Interface mutations in a minibinder against MraZ

A strand-borne phenylalanine, neighboured by leucines from the surrounding helices, marks the site examined here on MraZ, a transcriptional regulator from Chloroflexota. All structures and changes in binding below come from a model that scores predicted interfaces, and none is measured.

Target sequence: MFLGEYEHTIDDKGRLAIPARFRDALSEGVVITRGFDRCLMGFPRGVWEELARQVSSLPIGSEETRQLQRMLFSGAADMSLDRQGRILIPQNLREFAELGDQAVIAGLNRHFEIWSPRRWQNVLSAMDANASLFAQKLAELRF

Starting binder, 71 residues: SNEEEIEELVRGMTEEAEELAKKYSDKDRKKLLSGVDKLVELAENGEFEDAEELLYFFFAFIVYFLLSINQ

The two are predicted to dock like this:
Amino acid sequence: MFLGEYEHTIDDKGRLAIPARFRDALSEGVVITRGFDRCLMGFPRGVWEELARQVSSLPIGSEETRQLQRMLFSGAADMSLDRQGRILIPQNLREFAELGDQAVIAGLNRHFEIWSPRRWQNVLSAMDANASLFAQKLAELRF
Amino acid sequence: SNEEEIEELVRGMTEEAEELAKKYSDKDRKKLLSGVDKLVELAENGEFEDAEELLYFFFAFIVYFLLSINQ
């Protein structure tokens, strides 16, 4: 169960410490992939494997849908926490999520997300009248 | 033609969602169809620039839905 939000530093090699409360669930591996709003999603290996199976079996057959499936799977990085509880975020994923030397790690029960602090503020203000239209649409899709 | 593409995608999304919904219990089925209905409402209100954007949000919704029902 991943709960709460934490702001941590990304080092010059791209390593990010995972909150200590999240680490037991990640003991058998972590999968990091692209999210749907310039964030990253992180999964315990087992959760990822079930999601991947279900997405791969969807009845949706358009070429555009298959390209979106490729986006989700081709960027996925499978790794383990190091002895200090850190992951190494590949440069292409750091660039996708616009990560600098700071990241917000947000728990979403069965998975977590990694955001730039600036973009995370847009997420927090999604129910505010000033929130971007994209952020509002995305917030309405999340349960 | 942009509007036609969005209308065609809305029909396809609705059909695919109804087919996918057959796999789920009444509670999860309602969640799935309610979310698709919201996307259709946004599309009908002109909230998407083109069909590609609508398809992106539909795929994102399906992924979030699958994560919400996997415990």

The binder lays its third helix across target F36, L51 and L68. Helix 1 meets the target loop around L58, and helix 2 meets the target's C-terminal stretch. Each step mutates the template, meaning the best design so far.

Step 1. F59R+F65V is predicted to bind more weakly, and the template is unchanged. In helix 3, binder F59 lies among target F36, V55, L68 and Q69. Arginine keeps only L68 from this group and hydrogen-bonds to target Q67, while binder V65 loses target F143. A charge in a largely nonpolar patch is a plausible cause, though the mutations are not separated.

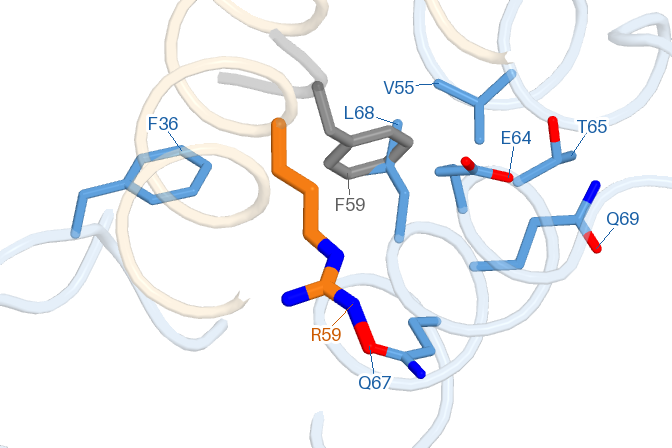
F59R near target F36, V55, Q67 and L68, with the old side chain gray, the new one orange and target residues blue. Each close-up shows one of several predicted models, with close polar atoms joined by dashes; the text goes by what most predictions agree on, which may be fewer bonds.

Step 2. Y56L+L67S ranks lower and is dropped. Leucine cannot make binder Y56's hydrogen bond to the backbone of target F36. Farther along helix 3, serine only grazes target F43, L51 and H111, where binder L67 sits snugly. The lost nonpolar coverage may account for the decline.

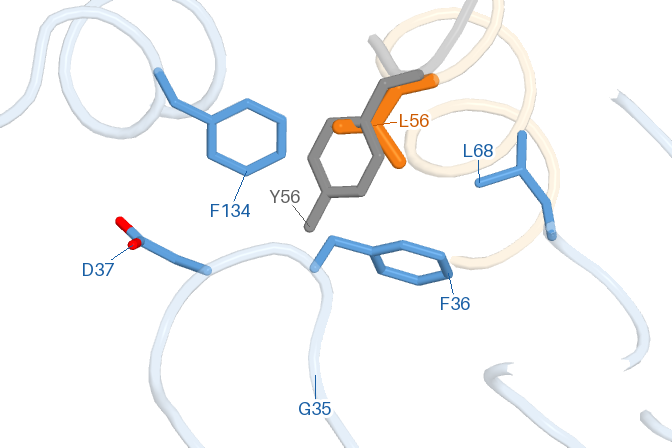
Y56L with target F36, D37, L68 and F134.

Step 3. For K38H+F59D the predicted effect is negative, so the template stays. Binder position 38, in helix 2, hardly reaches target E140 with either residue. Aspartate at 59 retains target F36 and L68 but loses V55 and Q69. As in step 1, the likely difficulty is a charge where a hydrophobic ring fits.

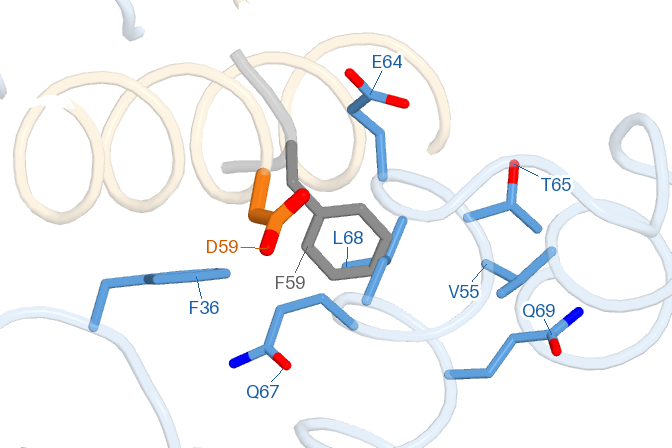
F59D among target F36, V55, L68 and Q69.

Step 4. E16I+A60K is predicted to bind more tightly and becomes the template. Binder position 16, in helix 1, moves from target I60 to S62. In helix 3, lysine keeps alanine's contact with target F36 and adds a salt bridge to D37, a pairing suited to its hydrocarbon stem and charged tip. The pose shifts, with helix 1 gaining target S57, P59 and E64 while binder E47, F48 and E53 leave target K137. Neither mutation can be credited alone.

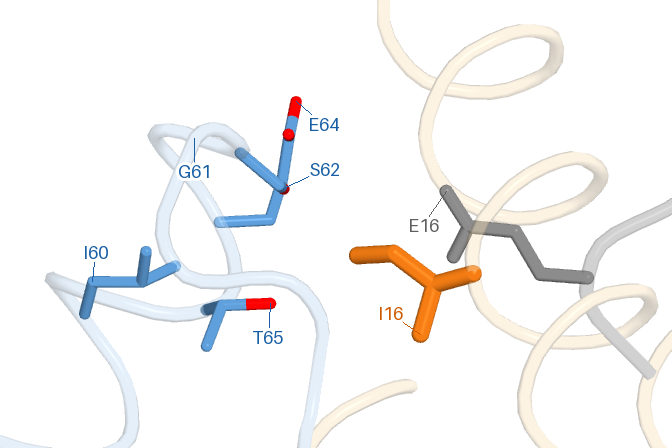
E16I beside target I60, S62 and E64.

Step 5. G12D+Y56Q+I62L ranks higher, and all three mutations are carried forward. Binder D12, in helix 1, makes fuller contact with target E64 than glycine does, but brings like charges together. Glutamine at 56 gives up tyrosine's hydrogen bonds to target D37 and most of its contact with F36. Binder position 62 still only brushes target L68. These contacts do not explain the gain.

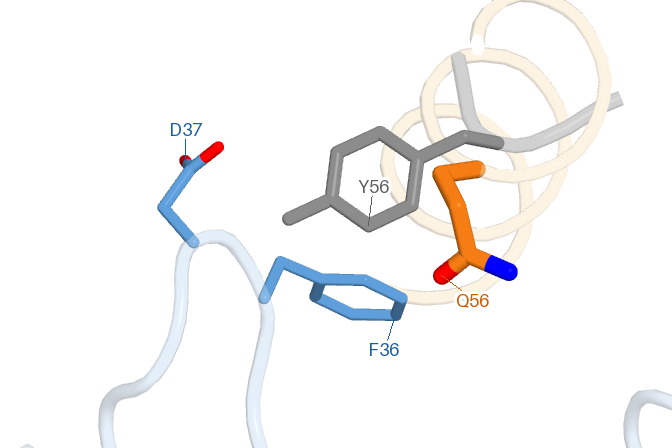
Y56Q next to target F36 and D37.

Step 6. L20I+S68Q leaves predicted binding about the same and is not kept. Either isomer at binder position 20 rests against target L58. Glutamine at the end of helix 3 makes closer contact with target F143 and hydrogen-bonds to its backbone, with no evident net benefit.

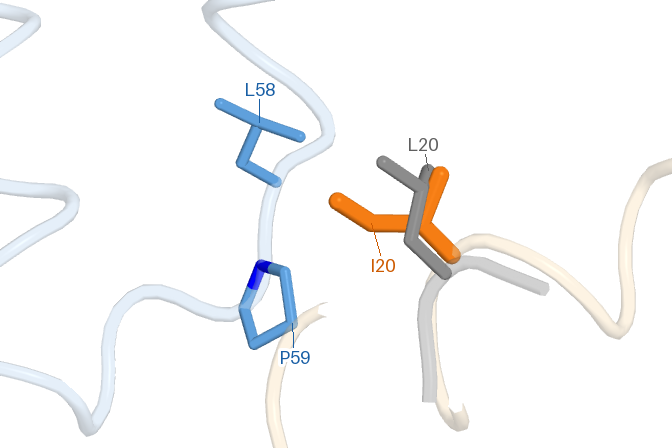
L20I against target L58 and P59.

Step 7. The predicted effect of K31Y+K38D is roughly neutral, and the template stands. In helix 2, position 31 exchanges target F143 for a faint contact with L141, and aspartate removes binder K38's salt bridge to target E140. That bridge appears dispensable, perhaps because water competes for both charges.

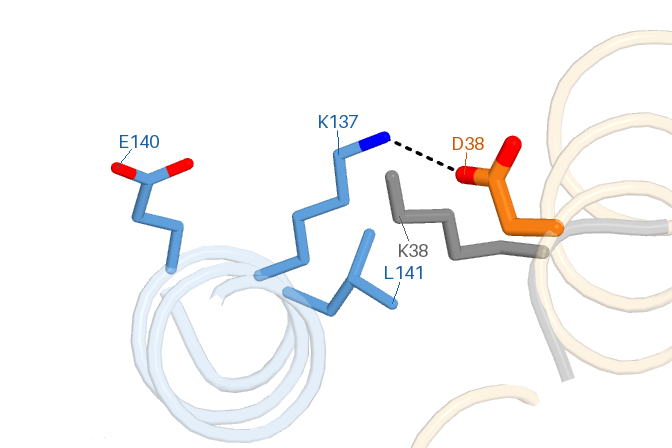
K38D with target K137, E140 and L141.

Step 8. K23R+S34A ranks about level with the template, which is retained. Arginine in helix 1 reproduces lysine's hydrogen bonds to the side chain and backbone of target S57 and adds some packing. Binder position 34 has no lasting target contact in either form.

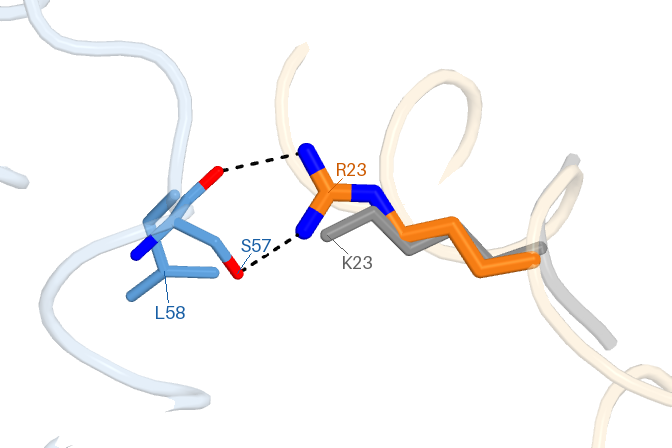
K23R beside target S57 and L58.

Step 9. I16S+K60R is predicted to bind far worse and is discarded. Serine replaces isoleucine's packing against target S62 with a hydrogen bond to the backbone of target P59. Arginine keeps the bridge to target D37 but approaches the positively charged target R142. Lost packing, repulsion or both may be responsible.

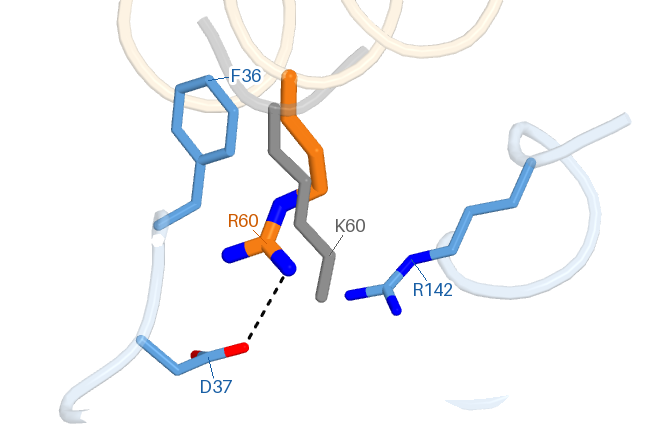
K60R with target F36, D37 and R142.

Step 10. F57V+F59I is greatly inferior by the score and is set aside. Valine no longer reaches target L138, and isoleucine keeps target F36, Q67 and L68 but loses E64. Binder V63 also parts from target L51. Hydrophobicity alone seems insufficient here: both replacements are smaller than phenylalanine, and their β-branching is less suited to a helix.

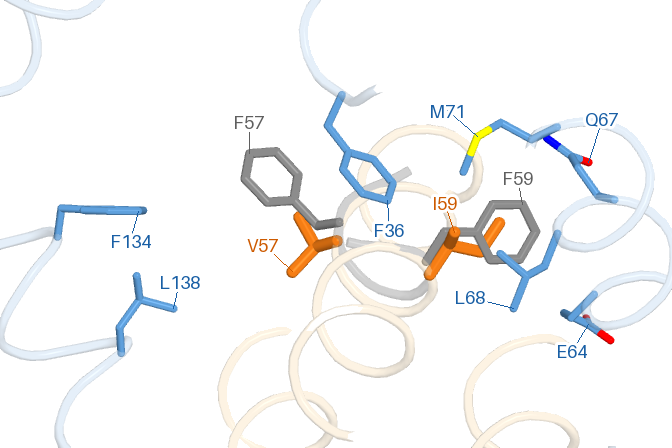
F57V+F59I amid target F36, E64, L68 and L138.

Step 11. K38Y+Y64H makes little difference to the ranking and is not adopted. Binder position 38 trades target E140 and L141 for K137. Histidine loses binder Y64's hydrogen bond to target E113 and its contact with F143, suggesting that neither interaction is essential.

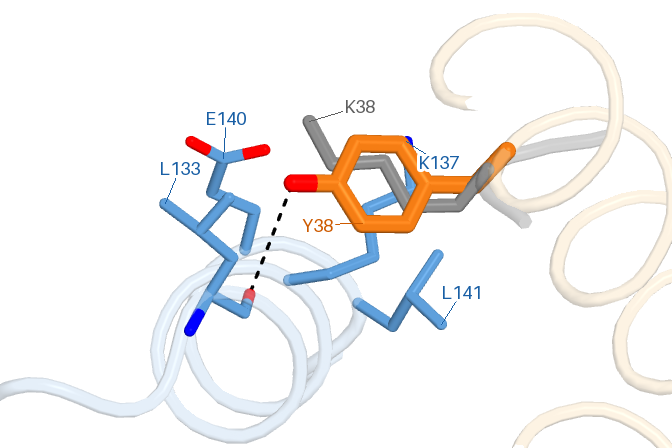
K38Y near target K137, E140 and L141.

Step 12. K23R+E47Q is predicted to bind about as well as the template and does not replace it. Arginine again preserves the hydrogen bonds to target S57. Binder loop residue 47 swaps contact with target F134 for a backbone hydrogen bond to target K137, apparently an even exchange.

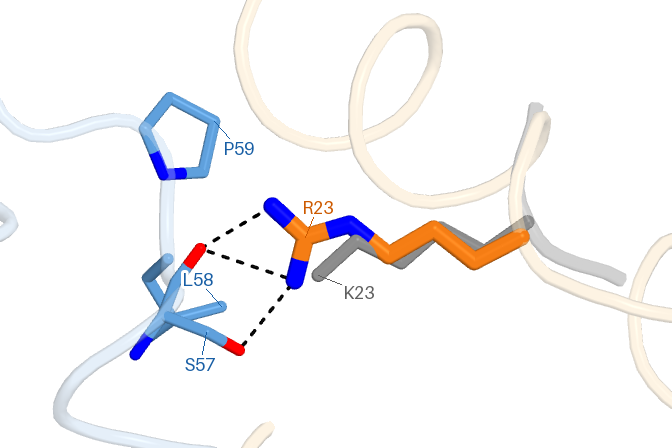
K23R with target S57, L58 and P59.

Step 13. L42Y+F61L is comparable by the score, so the template stays. Binder position 42 moves from target K137 to F134. Leucine at 61 only skims target L141, whereas phenylalanine contacts both L141 and F143. This edge of the interface seems tolerant.

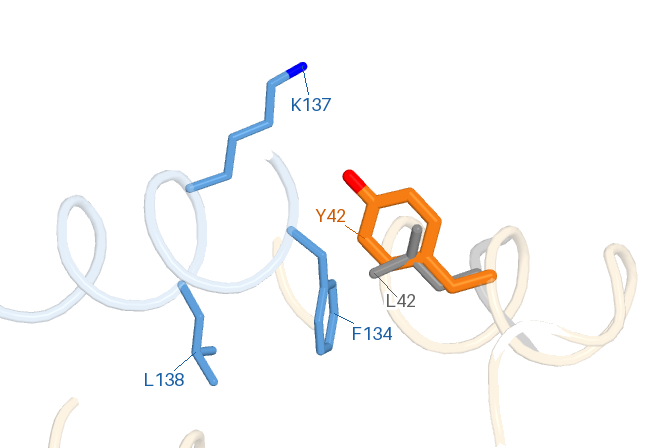
L42Y beside target F134, K137 and L138.

Step 14. With K31V+N70Y the ranking is essentially unchanged, and neither mutation is kept. Valine loses target F143. Tyrosine, just past helix 3, preserves asparagine's contacts with target E50, Q54 and R110, which may be why its bulk is accepted.

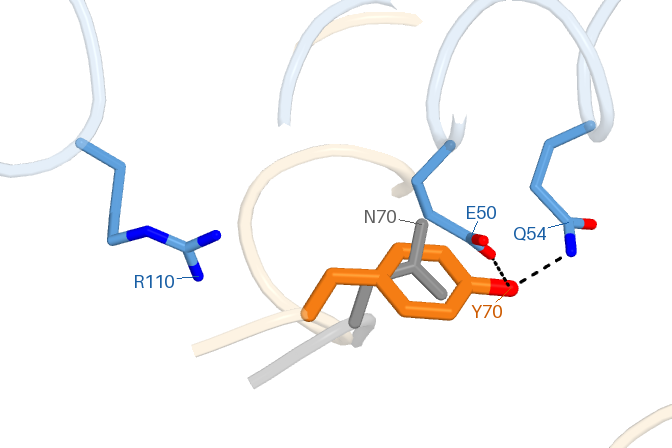
N70Y with target E50, Q54 and R110.

Step 15. Y24Q+F48Y+V63K ranks far lower and is rejected. The model cannot place this variant reliably, so its contacts are unknown. In the template, binder loop residues Y24 and F48 lie by target Q54 and F134 respectively, and binder V63 sits against target F36 and L51. Burying lysine in that nonpolar patch is the likeliest cause, although it is not isolated.

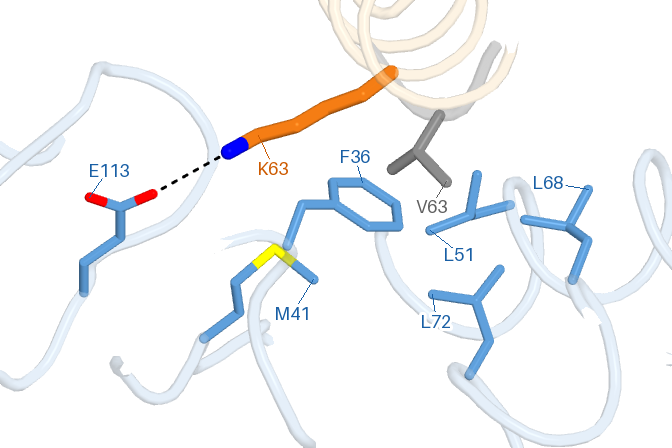
V63K with target F36, M41, L51 and L68.

Step 16. K38Q+L66S has a strongly negative predicted effect and is dropped. Glutamine loses the salt bridge to target E140. In helix 3, binder L66 covers target L51, Q54 and V55, whereas serine reaches only Q54. Because steps 7 and 11 tolerate loss of the bridge, L66S is the more probable cause.

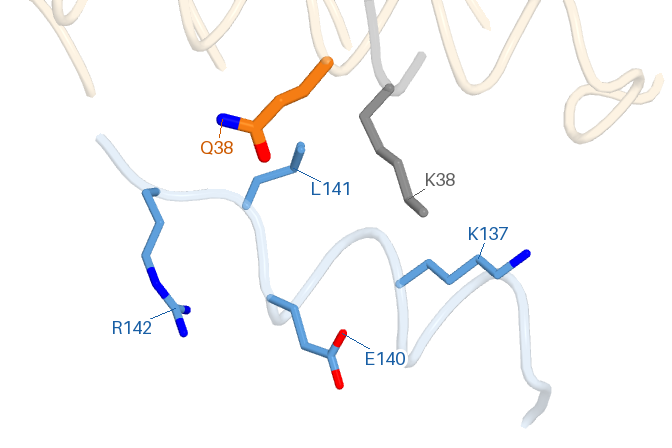
K38Q near target E140 and L141.

Step 17. L39N+F48Y+L62P is predicted to bind much more weakly, leaving the template in place. No dependable pose emerges. In the template, binder L39 contacts target L141, binder F48 contacts target F134, and binder L62 scarcely meets target L68. Proline may disrupt helix 3, and asparagine may spoil nonpolar packing. F48Y, shared with step 15, cannot be excluded as a cause.

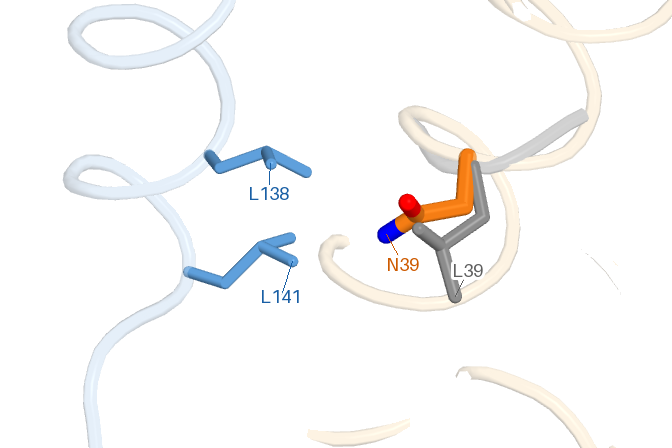
L39N by target L138 and L141, with the variant laid onto the template's pose.

Step 18. E15K+L20E is predicted to bind better and becomes the template. Binder position 15 has no persistent target contact before or after. Glutamate at 20 keeps target L58 and adds P59. Elsewhere, binder V63 gains target L68 and binder K38 loses its salt bridge. Broader packing or altered charge pairing within helix 1 could contribute, but the mutations are not tested separately.

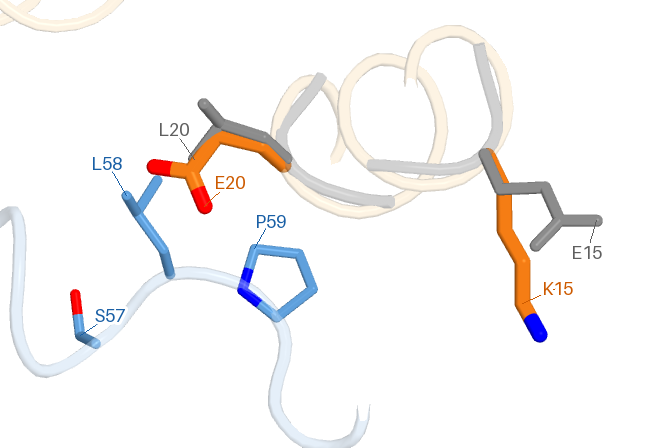
E15K+L20E with target S57, L58 and P59.

The best design is that of step 18, which carries G12D+E15K+E16I+L20E+Y56Q+A60K+I62L. It ranks far higher than the start, and its interface is predicted with confidence.

Final sequence: SNEEEIEELVRDMTKIAEEEAKKYSDKDRKKLLSGVDKLVELAENGEFEDAEELLQFFFKFLVYFLLSINQ

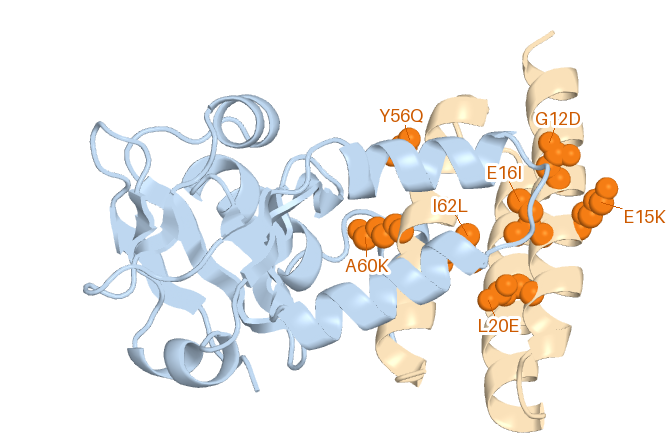
The final complex, with the target pale blue, the binder pale orange and side chains that differ from the start as orange spheres.

Against this target, the predictions favor a hydrophobic face on an unbroken helix 3, although each position's role is inferred from combined mutations. That face has phenylalanine at 57 for target L138 and at 59 for target F36 and L68. It continues with valine at 63 for target F36 and L51, and leucines at 66 and 67 for target F43, L51 and V55. Lysine at binder position 60, bridging to target D37, is favored together with isoleucine at 16 against the target's P59–S62 loop. Glutamate at 20 is favored alongside lysine at 15, and either lysine or arginine at 23 serves target S57. Binder positions 31, 38, 42, 61, 64, 68 and 70 appear more permissive. The predictions disfavor charge at binder positions 59 or 63, shrinking 57 and 59 together, serine at 66 or 67, I16S+K60R, and probably proline within helix 3.